User: The target is a DUF2764 family protein from Spirochaetales: MGTWYYLLSQLPSFSVTSERAPLPVTEKYFLELCSRFLDAKSMKILESVSLEPPRNGRKTGSAFLDAWYETERELRCALARIRALKLKKEFDMSDVSVPPDIAQIARTACGMDSPLAAEQYLNEVRINMIDRFAPLDAFSTDAVYAYALKLKLALRMRSFSEEAGSASYRTIYDKILGESI

The starting design is a 73-residue minibinder: SSRSAYELFDFLDSDILLQLALHDIIEKIKRGEVDPENVAKRVVDILAEKKGFDNKEEMIEILTEYLKQFEGQ

In silico complex, binder last:
């Protein structure tokens, strides 16, 4: 309870969307700092935090993470539906209900001029959903998980800017084209 | 088959470098410079190495049809 206040006061603010601004912390430093203050259960939850929702749909022990993951699953389902409808494939997932606002986000992304613009739009939506589900108690362990998600999104958004022309990108690009490395 | 489509796009959404590379290669598909089927095969091969799934042929079919929609744009 009180130890989260001290931890959160040590964490620097950062802009998630500013692709060129350096991040004030690494994931390694963040996890090390958290390990000094969180109990073992909360730390296990933190170590499992991911931008990919758990595939088995199991609850995480955090209502915040569960809500954010469910929204991400709904978004991925809505995107897949639009892509599959263009292929005129029959849907096994017809019984999955997607909220109208999530369905509209997916339609907007799929209607964009470029896949890069769509990716940028979707990642901004993901950031906004973290803020939408953010805990009212800014000193709960869920505030630490929200910080973790934002840090992961910031790294993802910066990785394209930093890795334009990178060896890793070029290796994958050449593999897809069938060119030897 | 719609379950395989969902899984394919879910895997792609989880791999930022693959997604970015495929994004750039779609521009080549639009210009007719590369064959969508060959691209789909290689993308699914990369995903299979990382994710370990067994419906590879079905995913190649789905991704090929998806990529073909960009031809001539």
């Amino acid at each position: 309870m009180g130890t989260w206040y001290y931890l959160l006061s040590q964490l620097p603010s950062f802009s998630v969307t500013s692709e060129r601004a350096p991040l004030p912390v690494t994931e390694k430093y963040f996890l090390e700092l958290c390990s000094r203050f969180l109990d073992a259960k909360s730390m296990k939850i933190l170590e499992s935090v991911s931008l990919e929702p758990p595939r088995n749909g199991r609850k995480t022990g955090s209502a915040f993470l569960d809500a954010w993951y469910e929204t991400e699953r709904e978004l991925r389902c809505a995107l897949a539906r639009i892509r599959a409808l263009k292929l005129k494939k029959e849907f096994d997932m017809s019984d999955v209900s997607v909220p109208p606002d999530i369905a509209q986000i997916a339609r907007t992304a799929c209607g964009m001029d470029s896949p890069l613009a769509a990716e940028q739009y979707l990642n901004e939506v993901r950031i906004n959903m973290i803020d939408r589900f953010a805990p009212l108690d800014a000193f709960s362990t869920d505030a630490v998980y929200a910080y973790a998600l934002k840090l992961k999104l910031a790294l993802r958004m910066r990785s394209f800017s930093e890795e334009a022309g990178s060896a890793s990108y070029r290796t994958i690009y050449d593999k897809i084209l069938g060119e030897s490395i | 088959s719609s379950r395989s489509a969902y899984e394919l796009f879910d895997f792609l959404d989880s791999d930022i470098l693959l997604q970015l590379a495929l994004h750039d290669i779609i521009e080549k598909i639009k210009r007719g410079e590369v064959d969508p089927e060959n691209v789909a095969k290689r993308v699914v091969d990369i995903l299979a190495e990382k994710k370990g799934f067994d419906n590879k042929e079905e995913m190649i079919e789905i991704l090929t049809e998806y990529l073909k929609q960009f031809e001539g744009q």

How does it sit?

Reply: Binder helix 1 lies against the target's R76, A80 and R83. Helices 2 and 3 cover a largely hydrophobic target stretch from Y169 to L177, and helix 4 reaches target L87 and K89. Every structure and binding outcome here is computed rather than measured.

User: Call the best design so far the incumbent. Binder F9 rests on target R83, L17 on target Y169 and I172, and V43 on target I176. Do F9Y, L17F and V43E together make it stick better?

Reply: No, predicted binding is far worse, and no reliable pose emerges. A charge beside hydrophobic target I176 may be costly, but the three effects cannot be separated.

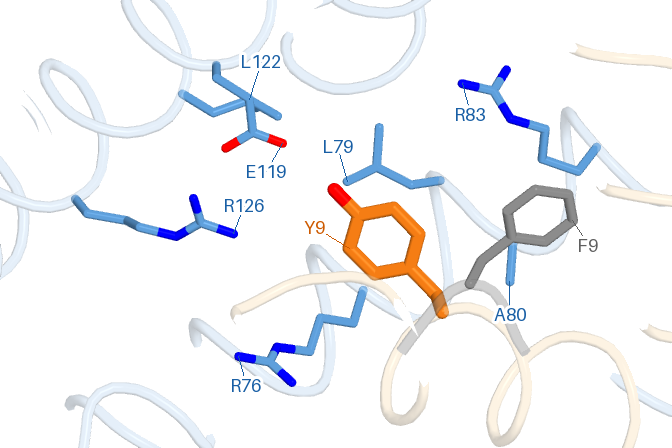
F9Y near target A80 and R83, with the old side chain gray, the new one orange and target residues blue. These views use one predicted model apiece and draw its polar contacts as dashes; the discussion ignores those that don't recur across predictions.

User: Binder D10 forms a salt bridge with target R76. Would D10P bind less well than the incumbent?

Reply: Yes, less well, by prediction. Proline only grazes that arginine, so the salt bridge is gone, and it probably strains helix 1 too.

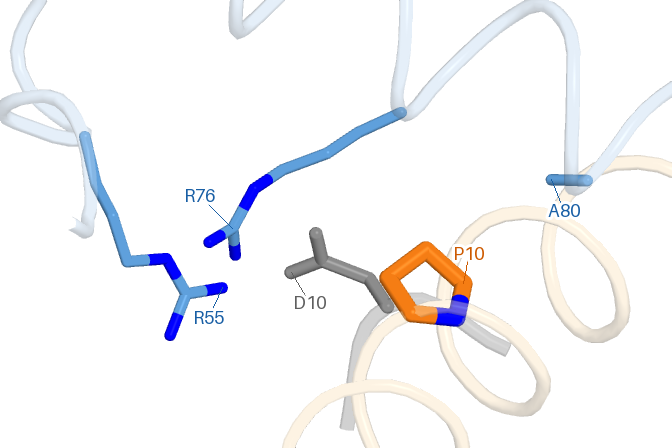
D10P near target R55, R76 and A80.

User: V39, in binder helix 3, touches target I176. Is complex formation favoured or disfavoured by V39L?

Reply: Neither; predicted formation is essentially unaffected. Leucine also reaches target L177, but binder R42 stops packing there, so gains and losses may cancel.

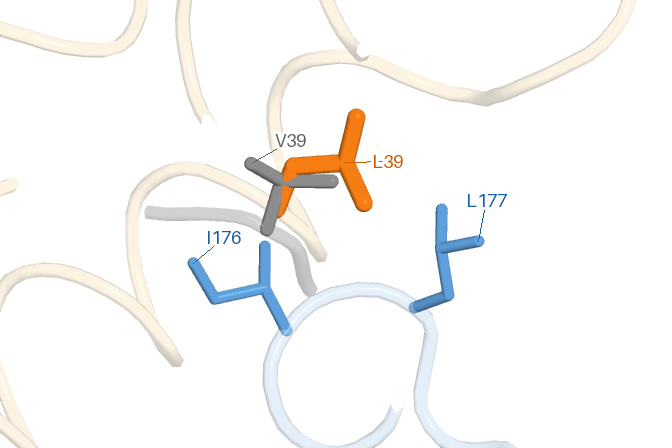
V39L beside target I176 and L177.

User: L18, in binder helix 2, also meets target I176. Is binding preserved, improved or reduced following L18F?

Reply: Preserved, as modelled. The ring touches target I172 as well as I176, suggesting room for bulk but little reward.

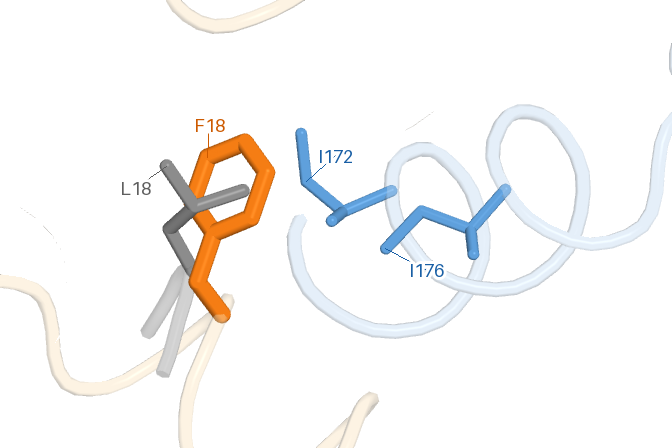
L18F beside target I172 and I176.

User: Binder L22, in helix 2, only brushes target I176. Say we introduce L22H. Gain, loss or no real change?

Reply: A predicted loss. Histidine makes no lasting target contact. The contacts explain little here; perhaps leucine supports the binder's own fold.

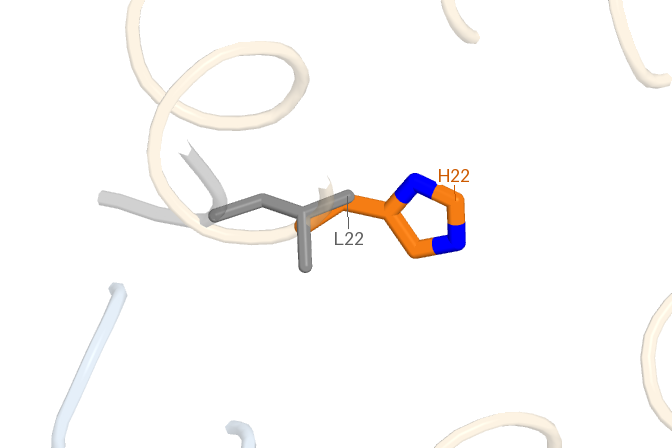
L22H, with no target residue close enough to draw.

User: Binder L17 lies against target Y169 and I172. Does L17H make it stick better?

Reply: No, predicted binding stays roughly where it is. Histidine hydrogen-bonds to the backbone of target S159 and touches target S168, plausibly offsetting the lost hydrophobic packing.

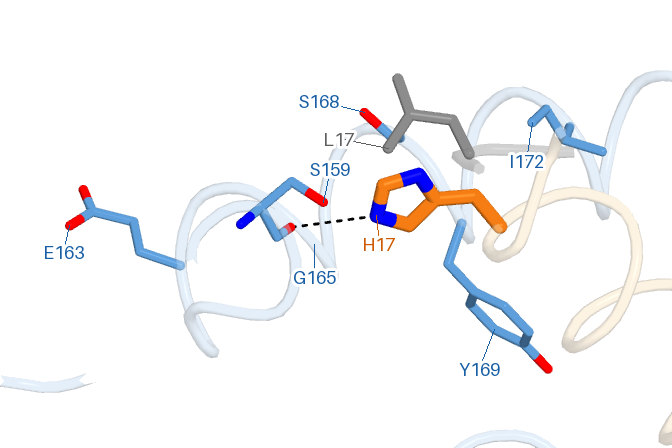
L17H among target S159, S168, Y169 and I172.

User: Binder Y6 covers target C77 and A80, V39 meets target I176, and Y66 meets target L87. Would a design with Y6L, V39F and Y66I bind less well?

Reply: Yes, far less well in the prediction, which finds no dependable placement. Losing two aromatic rings or crowding binder position 39 could each contribute.

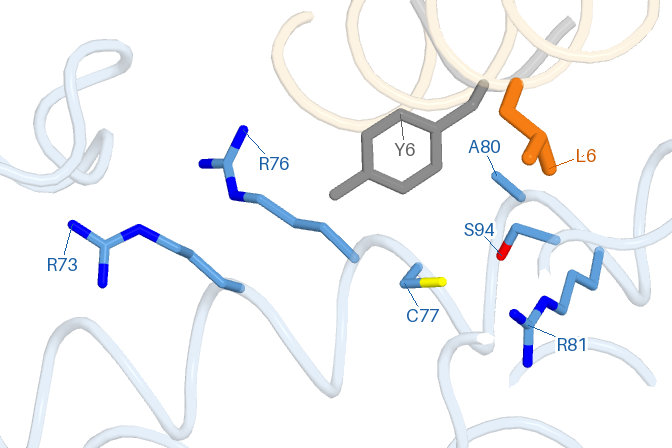
Y6L near target C77 and A80.

User: D24, in binder helix 2, hydrogen-bonds to target Y169. Does D24I favour or disfavour the complex?

Reply: It is predicted to disfavour it. The pose becomes uncertain, possibly because isoleucine's side chain cannot supply that hydrogen bond.

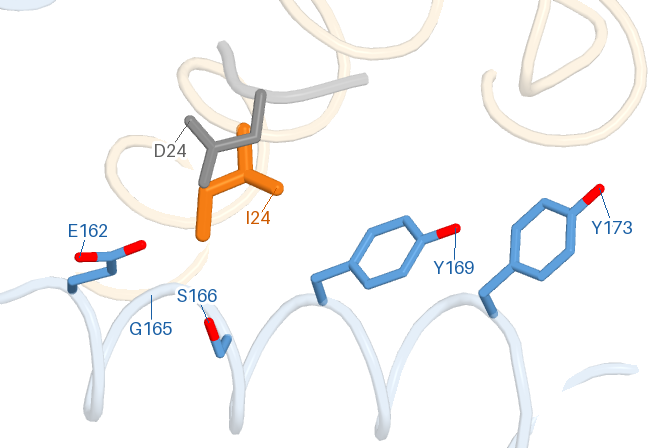
D24I near target Y169 and Y173.

User: Binder F11, K28 and V43 touch target R55, L177 and I176, respectively. Is binding preserved, improved or reduced with F11L, K28F and V43H?

Reply: Reduced, as computed. Leucine loses steady target contact, while phenylalanine and histidine keep the old partners. The lost ring against arginine, or polar histidine on a hydrophobic patch, might be responsible, though no mutation is isolated.

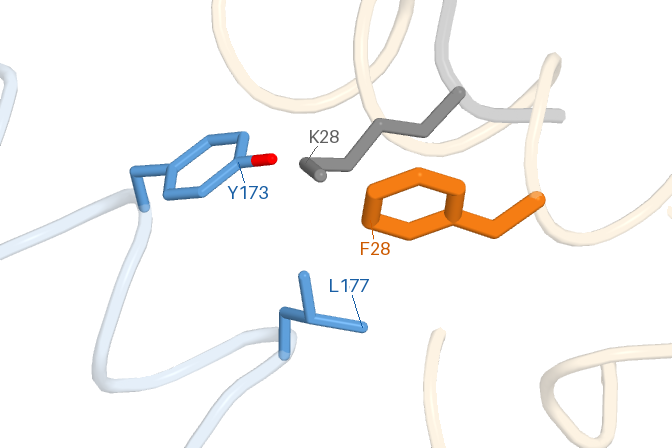
K28F beside target Y173 and L177.

User: Binder F9, in helix 1, leans on target R83. With F9H alone, is there a gain, a loss or no real change?

Reply: A loss is predicted. Histidine still touches target R83 and adds L87, so the likely cost is a smaller, more polar ring.

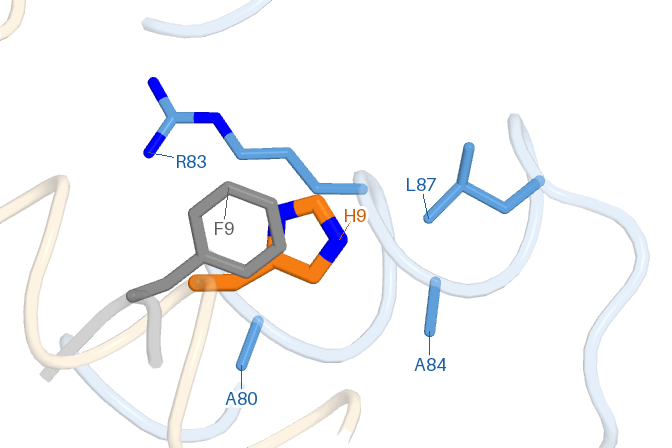
F9H among target A80, R83, A84 and L87.

User: Binder D13 makes a salt bridge with target R83 and a backbone hydrogen bond to target R156. Binder Q19 skims target E119 and R156, and V39 meets target I176. Do D13M, Q19R and V39M make it stick better?

Reply: No, modelled binding is far worse, with no trustworthy pose. Removing an acid while adding arginine near the target's arginines may cause repulsion, but no single mutation can be blamed.

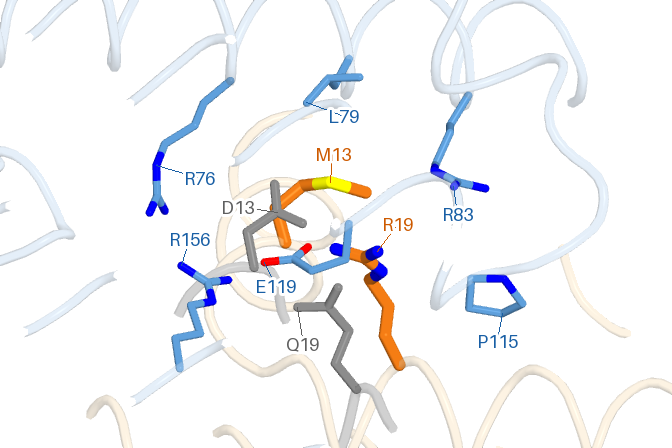
D13M and Q19R near target R83, E119 and R156.

User: Given how lightly binder Q19 touches target E119 and R156, would Q19N bind less well?

Reply: Yes, it is expected to bind less well, leaving the starting design as incumbent. Asparagine has no stable target contact, suggesting that glutamine's extra reach matters.

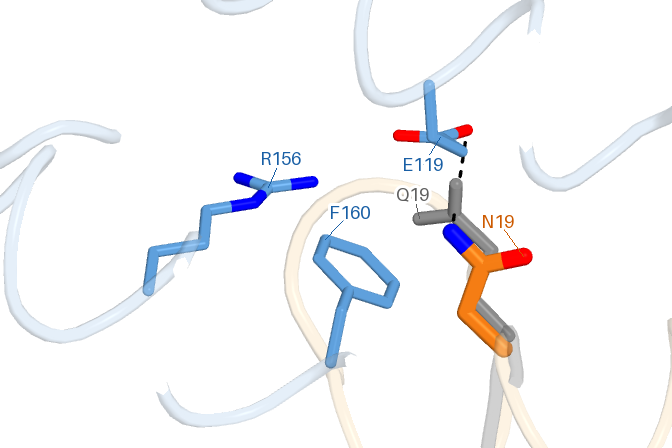
Q19N near target E119, R156 and F160.

User: Back in helix 1, binder D13 pairs with target R83 and bonds through its backbone to target R156. Is complex formation favoured or disfavoured by D13N?

Reply: Strongly favoured in the prediction, and this design becomes the incumbent. Asparagine only brushes target L79, A80, R83 and E119. However, binder A5 now meets target F91, and F9 adds target A80 and A84, while binder S14 leaves target E52. A neutral amide may be cheaper to bury, letting the helix settle differently.

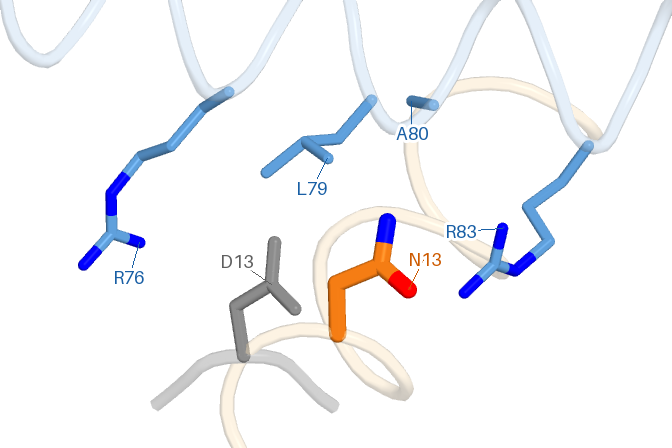
D13N near target R76, L79, A80 and R83.

User: In this incumbent, binder S14 hydrogen-bonds to target R76. Binder I16 touches target P115, E119 and F160, and L17 touches target E163, S168 and Y169. Is binding preserved, improved or reduced on adding S14Q, I16L and L17I?

Reply: Improved, by prediction, and all three carry forward. Glutamine keeps the hydrogen bond and also lies along target R76, leucine adds target L116, and isoleucine trades target E163 for I172. A closer fit seems likely, though the credit cannot be divided.

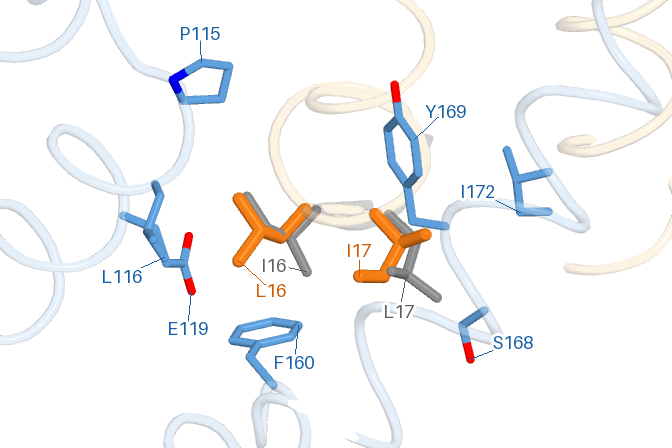
L17I and I16L near target L116, F160, Y169 and I172.

User: Q69, in binder helix 4, rests against target K86. Say we add Q69S. Gain, loss or no real change?

Reply: A predicted gain, giving a new incumbent. Serine keeps the same partner, so the local contact does not explain it. Binder L12 gains target R83, and I17 shifts from target S168 and Y169 to E163 and A164, hinting at a small repositioning.

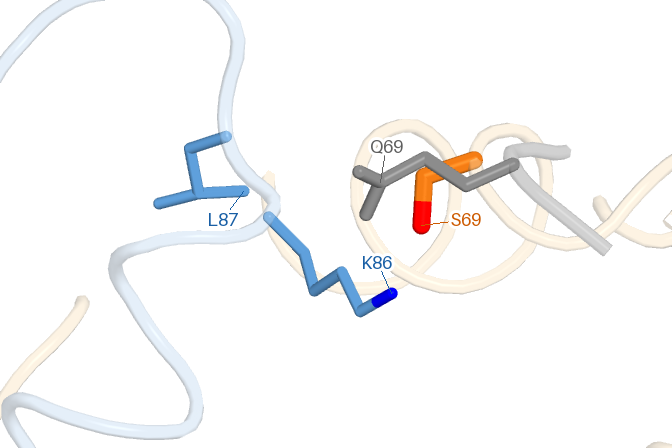
Q69S beside target K86 and L87.

User: Binder Y6 now covers target C77, A80 and M93. Would Y6M bind less well than the incumbent?

Reply: No, about as well, as modelled, so tyrosine stays. Methionine keeps those partners and adds target R81, although binder D10 loses its salt bridge and S69 its target contact. Hydrophobic bulk apparently suffices here.

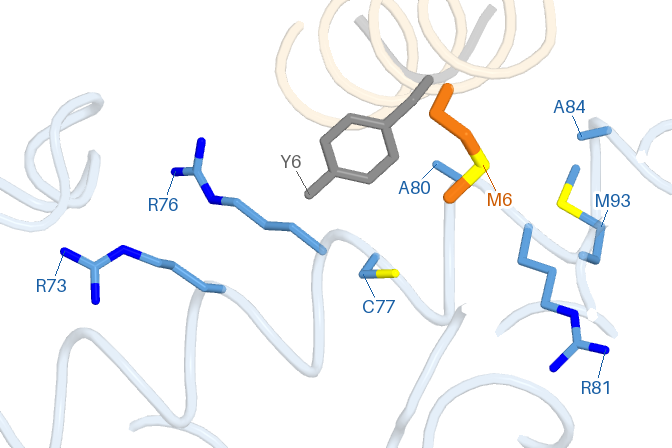
Y6M among target C77, A80, R81 and M93.

User: Which design is best overall?

Reply: The one carrying D13N, S14Q, I16L, L17I and Q69S, whose interface is confidently modelled and whose predicted binding is far better than at the start: SSRSAYELFDFLNQDLILQLALHDIIEKIKRGEVDPENVAKRVVDILAEKKGFDNKEEMIEILTEYLKSFEGQ

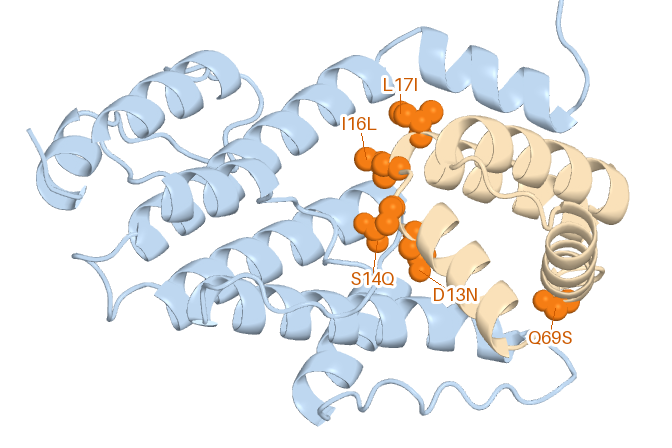
The final complex, with the target pale blue, the binder pale orange and mutated side chains as orange spheres.

User: What does this target want from a binder?

Reply: The predictions favour hydrophobic cover on three patches. Binder Y6 and F9 cover target C77, A80 and A84; binder L16 covers target P115, L116 and F160; and binder L18, I25, V39 and V43 surround target I176. Binder positions 6, 18 and 39 each tolerate another hydrophobic side chain without benefit.

Around target R76 and R83, they favour an acid at binder position 10 and neutral amides nearby: most clearly N13, with Q19 and, as part of a combined change, Q14. They also favour binder D24 facing target Y169, and a small serine at binder position 69.

They argue against proline at binder position 10, histidine at 9 or 22, a shorter amide at 19 and isoleucine at 24. Polar replacements for binder V43 also look risky, though that evidence comes only from combined mutations.